# Nanobody substitutions against bacterial S23 ribosomal protein

Target, bacterial S23 ribosomal protein: MRSHRQLTVWQRAIELAFAIYDLTKHFPPDEHFGLTSQLRRAAVSIPSNIAEGQSRDTRGEFRHFLGISRGSLAELQTQLVLAKGLHLGDPTAIDNCESLATEVTLMLIALQNSLPKQ

Starting nanobody, numbered sequentially along the chain: QVQLVESGGSLVQPGGSLRLSCAASGRTSDIRTMGWFRQAPGKEREFVAAISWRSGFTNYADSAKGRFTLSRDNTKNTVYLQMNSLKPDDTAVYYCAADRLYRLTSSLENADYWGQGTQVTVSS

This is the structural model for those sequences.
């Protein structure tokens, strides 16, 4: 019914994606097809699947696509752990991305819980 | 670095309106988030509102929701806080903050740059 652009969780997922692009901008060229590509793909998938779910006809479909976004968040969080352990990127920026990812995760859980089951 | 200059603080009656401005200068290309905090006498500084520089998305403290509107003018590197339906509890020094990271919540307390503050007083 309403545009996904009005969803707070979608807006925060967009900000997370911006933060990931800023973080990975300065990763070494050796990571171009490694963690740089993987982090950016996961980051883009999160708001994309929120928007896809919102555009669908049923709450069951919406819930399904929110589940896909949560999967991409878990992937992204894992990749941030790797980036941190490999000393890739600014550590303060990594911590910020981790905090944003946690915030989006909690918002997705709350949104899924607000949708009628059945 | 970045300098922040607040303006627009004044004395207003309860129920009145006021518009605060915060102009950023210096190396502003690194700014990602700007926002406002306030500090009443004897109280800790508290988050009011924040806006994302790239998207214009906003976040408001519960005390500000429905009464305050934060907006930006990217051409002037300026953010505006329109405050309506002011109450005596809104009396405080209002501080502008700017950050190089994507902090849109009370975590903006850790912002890189702060203004000097502007006094808002709401009383009869």
């Amino acid at each position: 019914m309403r545009s996904h652009r009005q969803l707070t969780v979608w807006q925060r997922a967009i900000e997370l994606a911006f933060a990931i692009y800023d973080l990975t901008k300065h990763f070494p060229p050796d990571e171009h097809f490694g963690l740089t590509s993987q982090l950016r793909r996961a980051a883009v998938s999160i708001p994309s699947n929120i928007a896809e779910g919102q555009s669908r006809d049923t709450r069951g479909e919406f819930r399904h696509f929110l589940g896909i976004s949560r999967g991409s968040l878990a992937e992204l969080q894992t990749q941030l752990v790797l980036a941190k352990g490999l000393h890739l990127g600014d550590p303060t920026a990594i911590d910020n991305c981790e905090s944003l990812a946690t915030e989006v995760t909690l918002m997705l859980i709350a949104l899924q819980n607000s949708l009628p089951k059945q | 670095q970045v300098q922040l200059v607040e303006s627009g603080g004044s004395l207003v009656q309860p129920g009145g309106s006021l518009r605060l401005s915060c102009a950023a200068s210096g190396r502003t290309s690194d700014i990602r988030t700007m926002g406002w905090f306030r500090q009443a006498p004897g109280k800790e500084r508290e988050f009011v509102a924040a806006i994302s520089w790239r998207s214009g998305f906003t976040n408001y403290a519960d005390s500000a929701k429905g009464r305050f509107t934060l907006s930006r003018d990217n051409t002037k590197n300026t953010v505006y806080l329109q405050m309506n339906s002011l109450k005596p509890d809104d009396t405080a020094v209002y501080y502008c903050a700017a950050d190089r990271l994507y902090r849109l919540t009370s975590s903006l307390e850790n912002a890189d740059y702060w203004g000097q503050g502007t006094q808002v007083t709401v009383s009869s």

All structures and binding outcomes here were computed, and none was measured experimentally.

## Step 1: Phe57 to Thr

Phe57 to Thr: a far worse binder, by prediction. In CDR2 of the binder, the phenylalanine ring had rested against the target's Trp10, Gln11, Ile14 and Glu15. With threonine, the complex could not be modelled reliably, so the new contacts were unknown. A short polar side chain probably could not cover that patch of helix. The starting design remained the parent, the best design so far and the base for the next step.

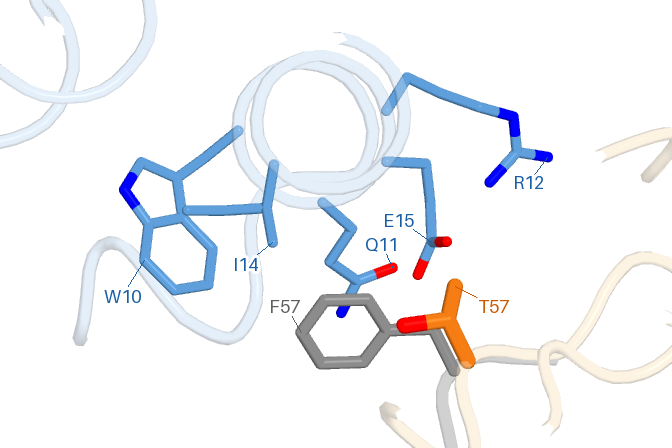
Phe57 to Thr near target Trp10, Gln11, Arg12, Ile14 and Glu15, with the old side chain gray, the new one orange and target residues blue. Each close-up shows one of several predicted models, with close polar atoms joined by dashes; the text goes by what most predictions agree on, which may be fewer bonds.

## Step 2: Ser55 to Leu

The Ser55 to Leu variant, assessed against the target, showed a predicted gain in affinity. This CDR2 serine had hydrogen-bonded to target Glu15, whereas leucine lay against Ile14, Glu15 and Phe18. Burying nonpolar surface was probably worth more than the hydrogen bond. Binder Arg54 lost its hold on target Phe18 and Asp22, while binder Arg100 gained a salt bridge to target Asp90. Leu55 was carried forward.

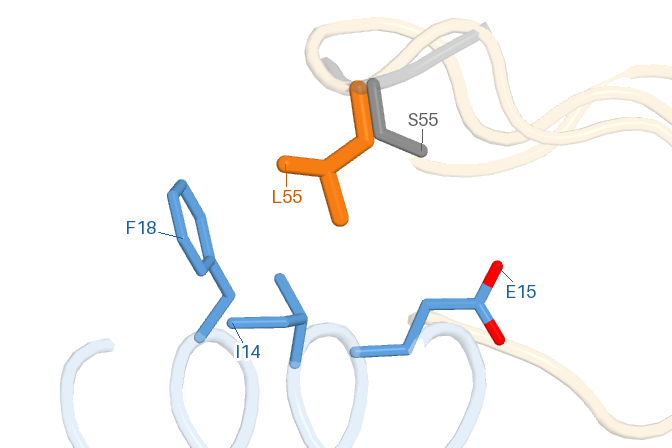
Ser55 to Leu beside target Ile14, Glu15 and Phe18.

## Step 3: Trp53 to Met, Leu104 to Ser, Leu108 to Phe

Trp53 to Met, Leu104 to Ser and Leu108 to Phe were together expected to improve binding. In CDR3, Leu104 had leaned on target Ser99, Leu100 and Glu103. Serine kept the first two contacts and added a hydrogen bond to Ser99, and neighboring binder Thr105 formed hydrogen bonds to target Glu103. Positions 53 (CDR2) and 108 (CDR3) had no lasting contact before or after. The polar bonds may have helped, but no substitution was isolated. All three entered the parent.

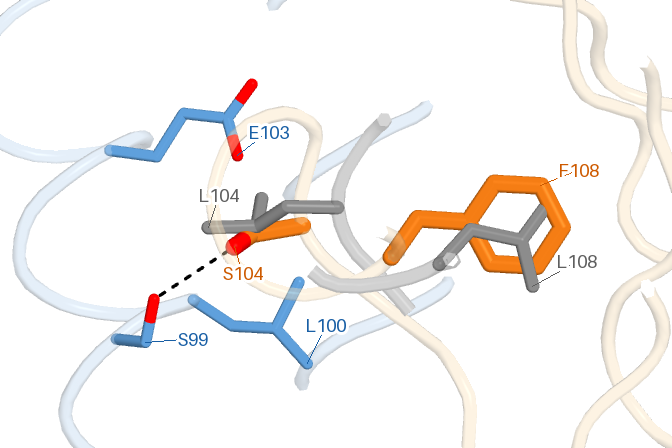
Leu104 to Ser and Leu108 to Phe, with target Ser99, Leu100 and Glu103.

## Step 4: Ser29 to Phe

After Ser29 to Phe, predicted affinity for the target was about the same. Neither residue at this CDR1 position engaged the target consistently, so the ring presumably had nothing to bury against. The parent kept Ser29.

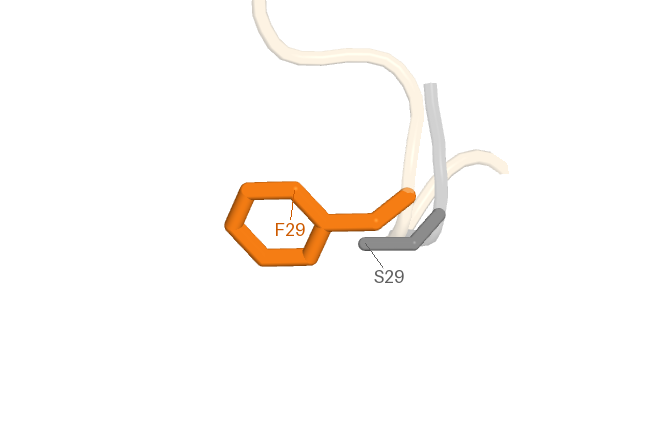
Ser29 to Phe, with no target residue near enough to draw.

## Step 5: Leu55 to Met, Ser104 to Asn, Ser107 to Gly

As a result of Leu55 to Met, Ser104 to Asn and Ser107 to Gly, computed affinity was gained. Met55 retained only target Phe18 among leucine's three partners. Asn104 preserved the hydrogen bond to target Ser99 and the contact with Leu100, while Gly107 in CDR3 gave up serine's hydrogen bond to target Asn96.

Binder Arg103 now bonded to Asn96, and binder Arg54 returned to Phe18, though Thr105 lost its bonds to target Glu103. This mixed exchange did not clearly explain the gain or single out one substitution. All three were carried forward.

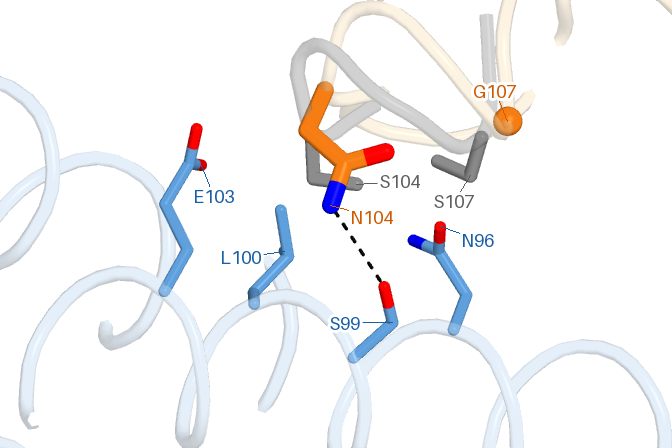
Ser104 to Asn and Ser107 to Gly, with target Asn96, Ser99, Leu100 and Glu103.

## Step 6: Phe57 to Asp

According to the prediction, the Phe57 to Asp variant bound far worse than the parent. Of the ring's four target partners, aspartate kept only Gln11. It formed a salt bridge with target Arg12 but also brought a negative charge near Glu15. As with threonine, losing the broad nonpolar surface was the likely cost, here perhaps compounded by repulsion. Phe57 stayed.

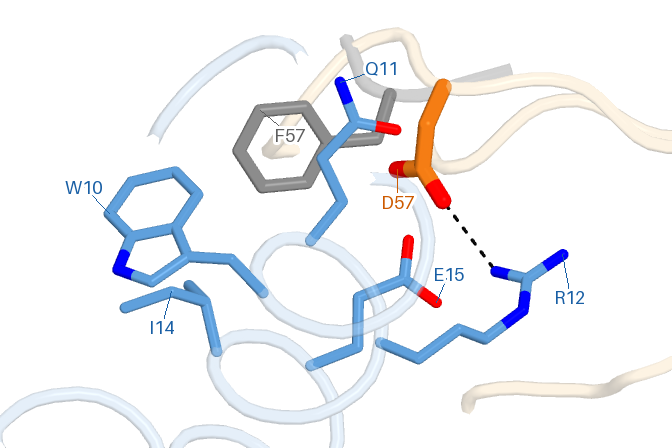
Phe57 to Asp among target Trp10, Gln11, Arg12, Ile14 and Glu15.

## Step 7: Arg32 to Tyr

Arg32 to Tyr: a much weaker predicted binder. The CDR1 arginine had formed a salt bridge with target Asp22, which tyrosine only grazed. Binder Tyr102 picked up a hydrogen bond to Asp22, but this neutral partner apparently could not replace a long, positively charged one. Arg32 was retained.

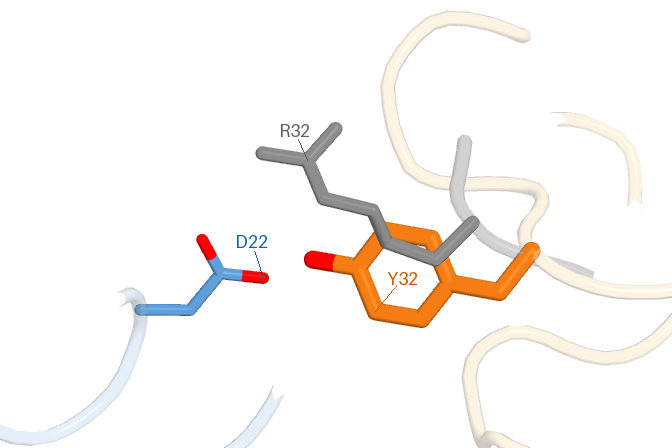
Arg32 to Tyr beside target Asp22.

## Step 8: Asn104 to Arg

The Asn104 to Arg variant showed a computed loss in affinity. Arginine left asparagine's target partners, Ser99 and Leu100, for a salt bridge with Glu15, which placed it near the target's positively charged Arg12. Binder Arg103 also lost target Asn96. The long side chain seemed to pull CDR3 away from a better arrangement, and it was not adopted.

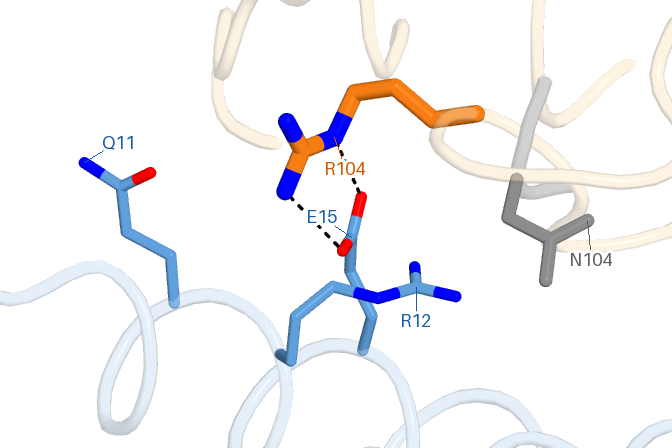
Asn104 to Arg with target Gln11, Arg12 and Glu15, the old binder overlaid on the new pose.

## Step 9: Tyr102 to Val

Tyr102 to Val was expected to leave binding roughly as it was. At this CDR3 position, valine lost the contact with target Phe18 but still met Glu15 and Ala19. It also kept the backbone hydrogen bond to target Asn96, which needs no particular side chain. The aromatic ring therefore appeared dispensable, but with nothing gained, Tyr102 stayed.

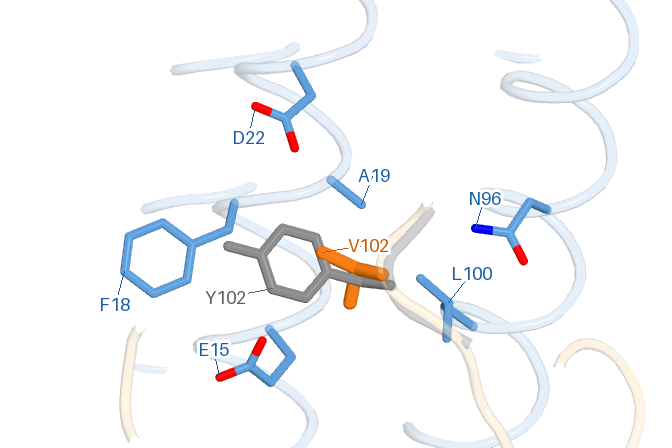
Tyr102 to Val with target Glu15, Phe18, Ala19, Asp22, Asn96 and Leu100.

## Step 10: Arg54 to Lys

After Arg54 to Lys, modelled affinity was essentially unchanged. Both CDR2 side chains lay against target Phe18. Each offers a long aliphatic stem and a positive tip, which probably made them interchangeable. The parent kept arginine.

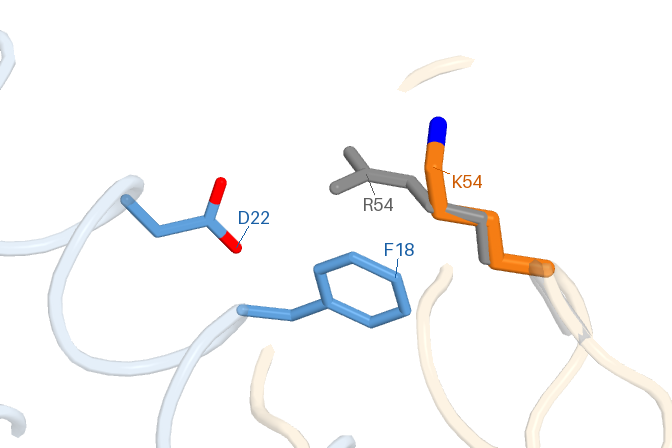
Arg54 to Lys near target Phe18 and Asp22.

## Step 11: Met55 to Ser, Asn104 to Tyr, Gly107 to Ser

With Met55 to Ser, Asn104 to Tyr and Gly107 to Ser, a great deal of predicted affinity was lost. Ser55 traded the contact with target Phe18 for a hydrogen bond to Glu15, as in the starting design. Tyr104 left target Ser99 and Leu100 to lie against Arg12 and Glu15, hydrogen-bonding to the latter. The restored Ser107 did not recover its bond to target Asn96. Both the lost nonpolar contact and the displaced residue 104 may have contributed. None of the three was kept.

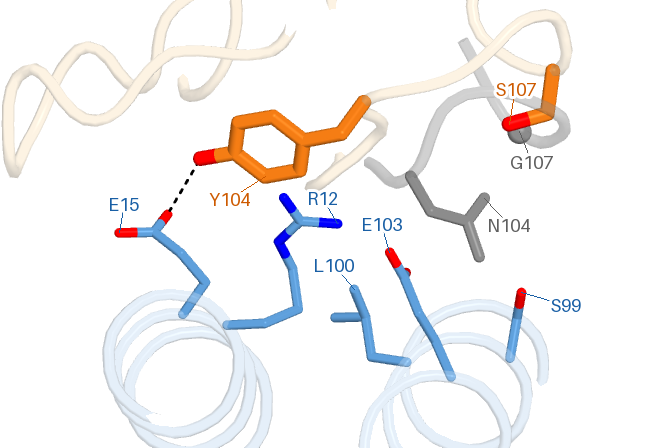
Asn104 to Tyr and Gly107 to Ser, with target Arg12, Glu15, Ser99, Leu100 and Glu103.

## Step 12: Phe57 to Gly, Thr58 to Pro, Ser106 to Trp

According to the prediction, the variant with Phe57 to Gly, Thr58 to Pro and Ser106 to Trp bound far worse than the parent. Gly57 only brushed target Gln11 and Arg12, although binder Met55 took up contacts with Trp10 and Ile14. Positions 58 (CDR2) and 106 (CDR3) were marginal to the interface before and after. Given steps 1 and 6, removing the ring was the likeliest cause, though proline could also have strained the loop. The parent was unchanged.

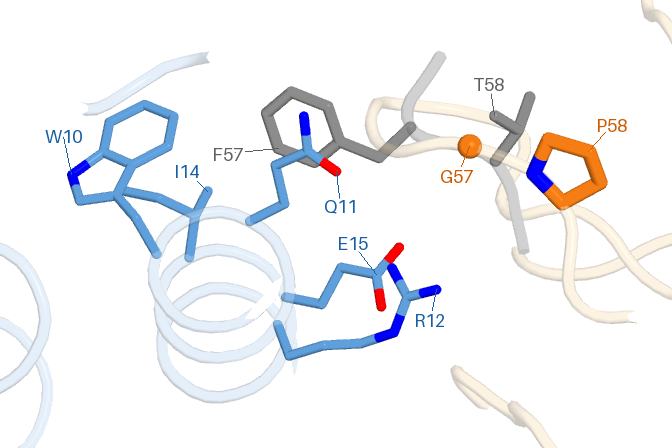
Phe57 to Gly and Thr58 to Pro, with target Trp10, Gln11, Arg12, Ile14 and Glu15.

## Step 13: Ser52 to Arg, Arg54 to Phe, Arg103 to His

Ser52 to Arg, Arg54 to Phe and Arg103 to His: a far poorer binder in the model. In CDR2, Arg52 replaced serine's hydrogen bond to target Glu15 with a salt bridge but sat near the positive Arg12. Phe54 still met target Phe18, while His103 in CDR3 lost arginine's hydrogen bond to Asn96. Binder Phe57 came away from target Trp10 and Ile14, and Met55 from Phe18, suggesting that the added bulk had unseated CDR2. The substitutions could not be judged separately, and all were dropped.

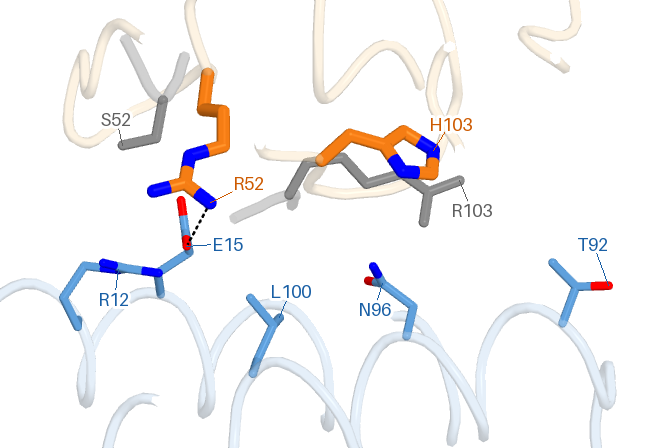
Ser52 to Arg and Arg103 to His, with target Arg12, Glu15, Thr92, Asn96 and Leu100.

## Step 14: Asn104 to Tyr

The Asn104 to Tyr variant, assessed against the target, showed a predicted loss in affinity. Tyrosine again abandoned target Ser99 and Leu100, this time hydrogen-bonding to Arg12 and resting on Glu15. Like arginine, it seemed too large for asparagine's place. The loss was smaller than in step 11, suggesting that the serines at 55 and 107, one or both, had added to that decline. Asn104 stayed.

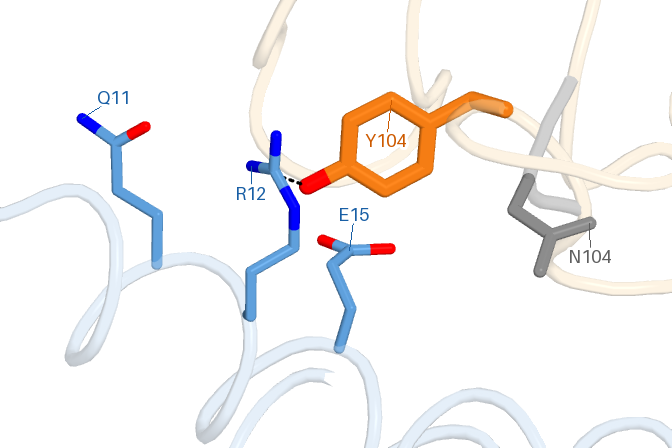
Asn104 to Tyr with target Gln11, Arg12 and Glu15, the old binder overlaid on the new pose.

## Step 15: Ser52 to Thr, Leu101 to Ser, Asn104 to Gly

Ser52 to Thr, Leu101 to Ser and Asn104 to Gly were expected to weaken binding greatly. Thr52 preserved serine's interactions with target Glu15. In CDR3, Leu101 had covered target Thr92, Ala93 and Asn96, whereas serine only skimmed Asn96. Gly104 lost the hydrogen bond to target Ser99, and binder Arg103 let go of Asn96. Shortening two CDR3 side chains plausibly loosened the loop's grip, though neither change was tested alone. The variant was set aside.

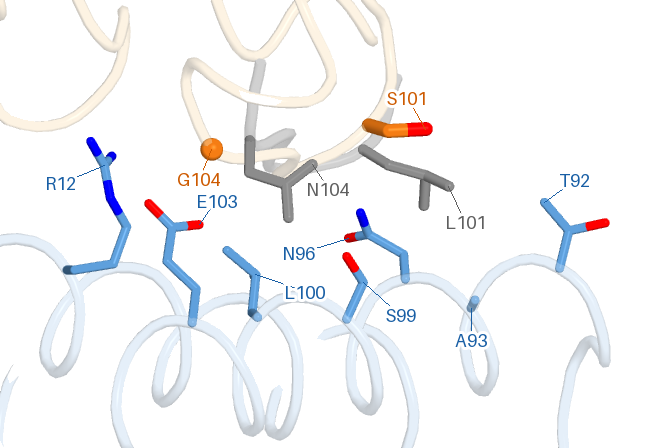
Asn104 to Gly and Leu101 to Ser, with target Arg12, Thr92, Ala93, Asn96, Ser99, Leu100 and Glu103.

## Step 16: Arg32 to Lys, Arg54 to Glu, Phe57 to Trp

After Arg32 to Lys, Arg54 to Glu and Phe57 to Trp, predicted affinity was much lower. Lys32 kept the positive charge but not the salt bridge to target Asp22. Glu54 left target Phe18, perhaps repelled by the acidic surface nearby. Trp57 met the same four target residues as phenylalanine, but binder Ser52 lost Glu15. An intact aromatic contact was thus not enough, and tryptophan's own effect remained unresolved. None was carried forward.

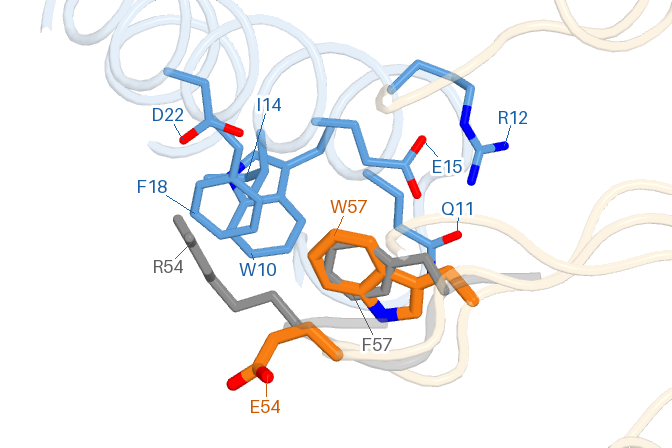
Phe57 to Trp and Arg54 to Glu, with target Trp10, Gln11, Arg12, Ile14, Glu15, Phe18 and Asp22.

## Step 17: Arg54 to Lys, Tyr102 to Leu, Ser106 to Met

As a result of Arg54 to Lys, Tyr102 to Leu and Ser106 to Met, computed affinity was lost. Lys54 stayed on target Phe18, and Leu102 reproduced all of tyrosine's contacts. Met106 lost only a faint touch on target Ser99, and binder Arg103 no longer rested against Asn96. These small changes did not explain the result well. Lys54 alone had been neutral, which pointed to the other two substitutions or the combination. The parent was retained.

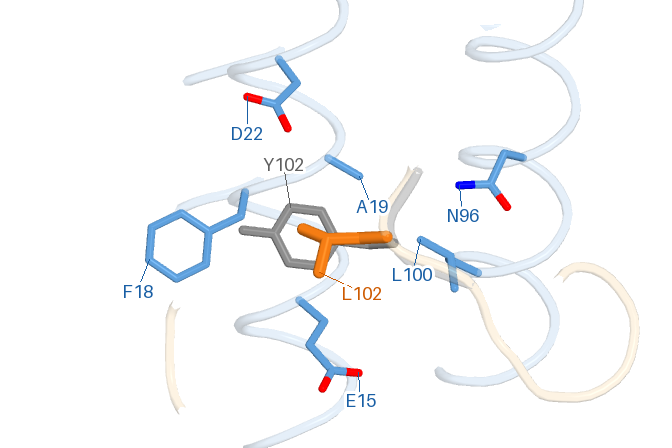
Tyr102 to Leu with target Glu15, Phe18, Ala19, Asp22, Asn96 and Leu100.

## Final design

The best design was the parent from step 5, with Met53, Met55, Asn104, Gly107 and Phe108. It was predicted to bind far better than the starting nanobody, with a confidently modelled interface.

Final sequence: QVQLVESGGSLVQPGGSLRLSCAASGRTSDIRTMGWFRQAPGKEREFVAAISMRMGFTNYADSAKGRFTLSRDNTKNTVYLQMNSLKPDDTAVYYCAADRLYRNTSGFENADYWGQGTQVTVSS

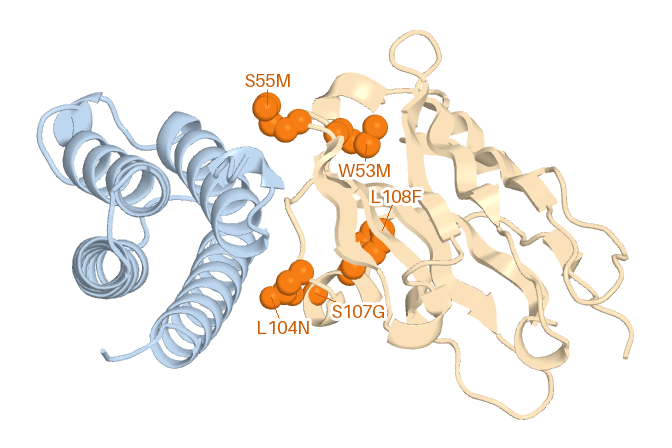
The final complex, with the target pale blue, the binder pale orange and side chains that differ from the start as orange spheres.

## What the target wanted from a binder

On the target helix spanning Trp10 to Asp22, the predictions favored an aromatic ring at binder position 57, with phenylalanine the only one supported, and a nonpolar leucine or methionine at 55 against Phe18. They also favored arginine at 32 to pair with Asp22. Position 54 accepted arginine or lysine, and a small hydroxyl side chain at 52 held Glu15.

On the helical stretch from target Thr92 to Leu100, the favored design used binder Leu101 for nonpolar contact and Arg103 to bond with Asn96. A compact polar residue at 104, asparagine or serine, bonded with Ser99. These three preferences rested largely on combined substitutions. Position 102 supplied a backbone hydrogen bond and tolerated valine.

The predictions disfavored small or acidic residues at 57, tyrosine at 32, and arginine or tyrosine at 104. New salt bridges to target Arg12 or Glu15 appeared only in variants predicted to bind worse, each time with the new charge close to the other, like-charged member of that pair.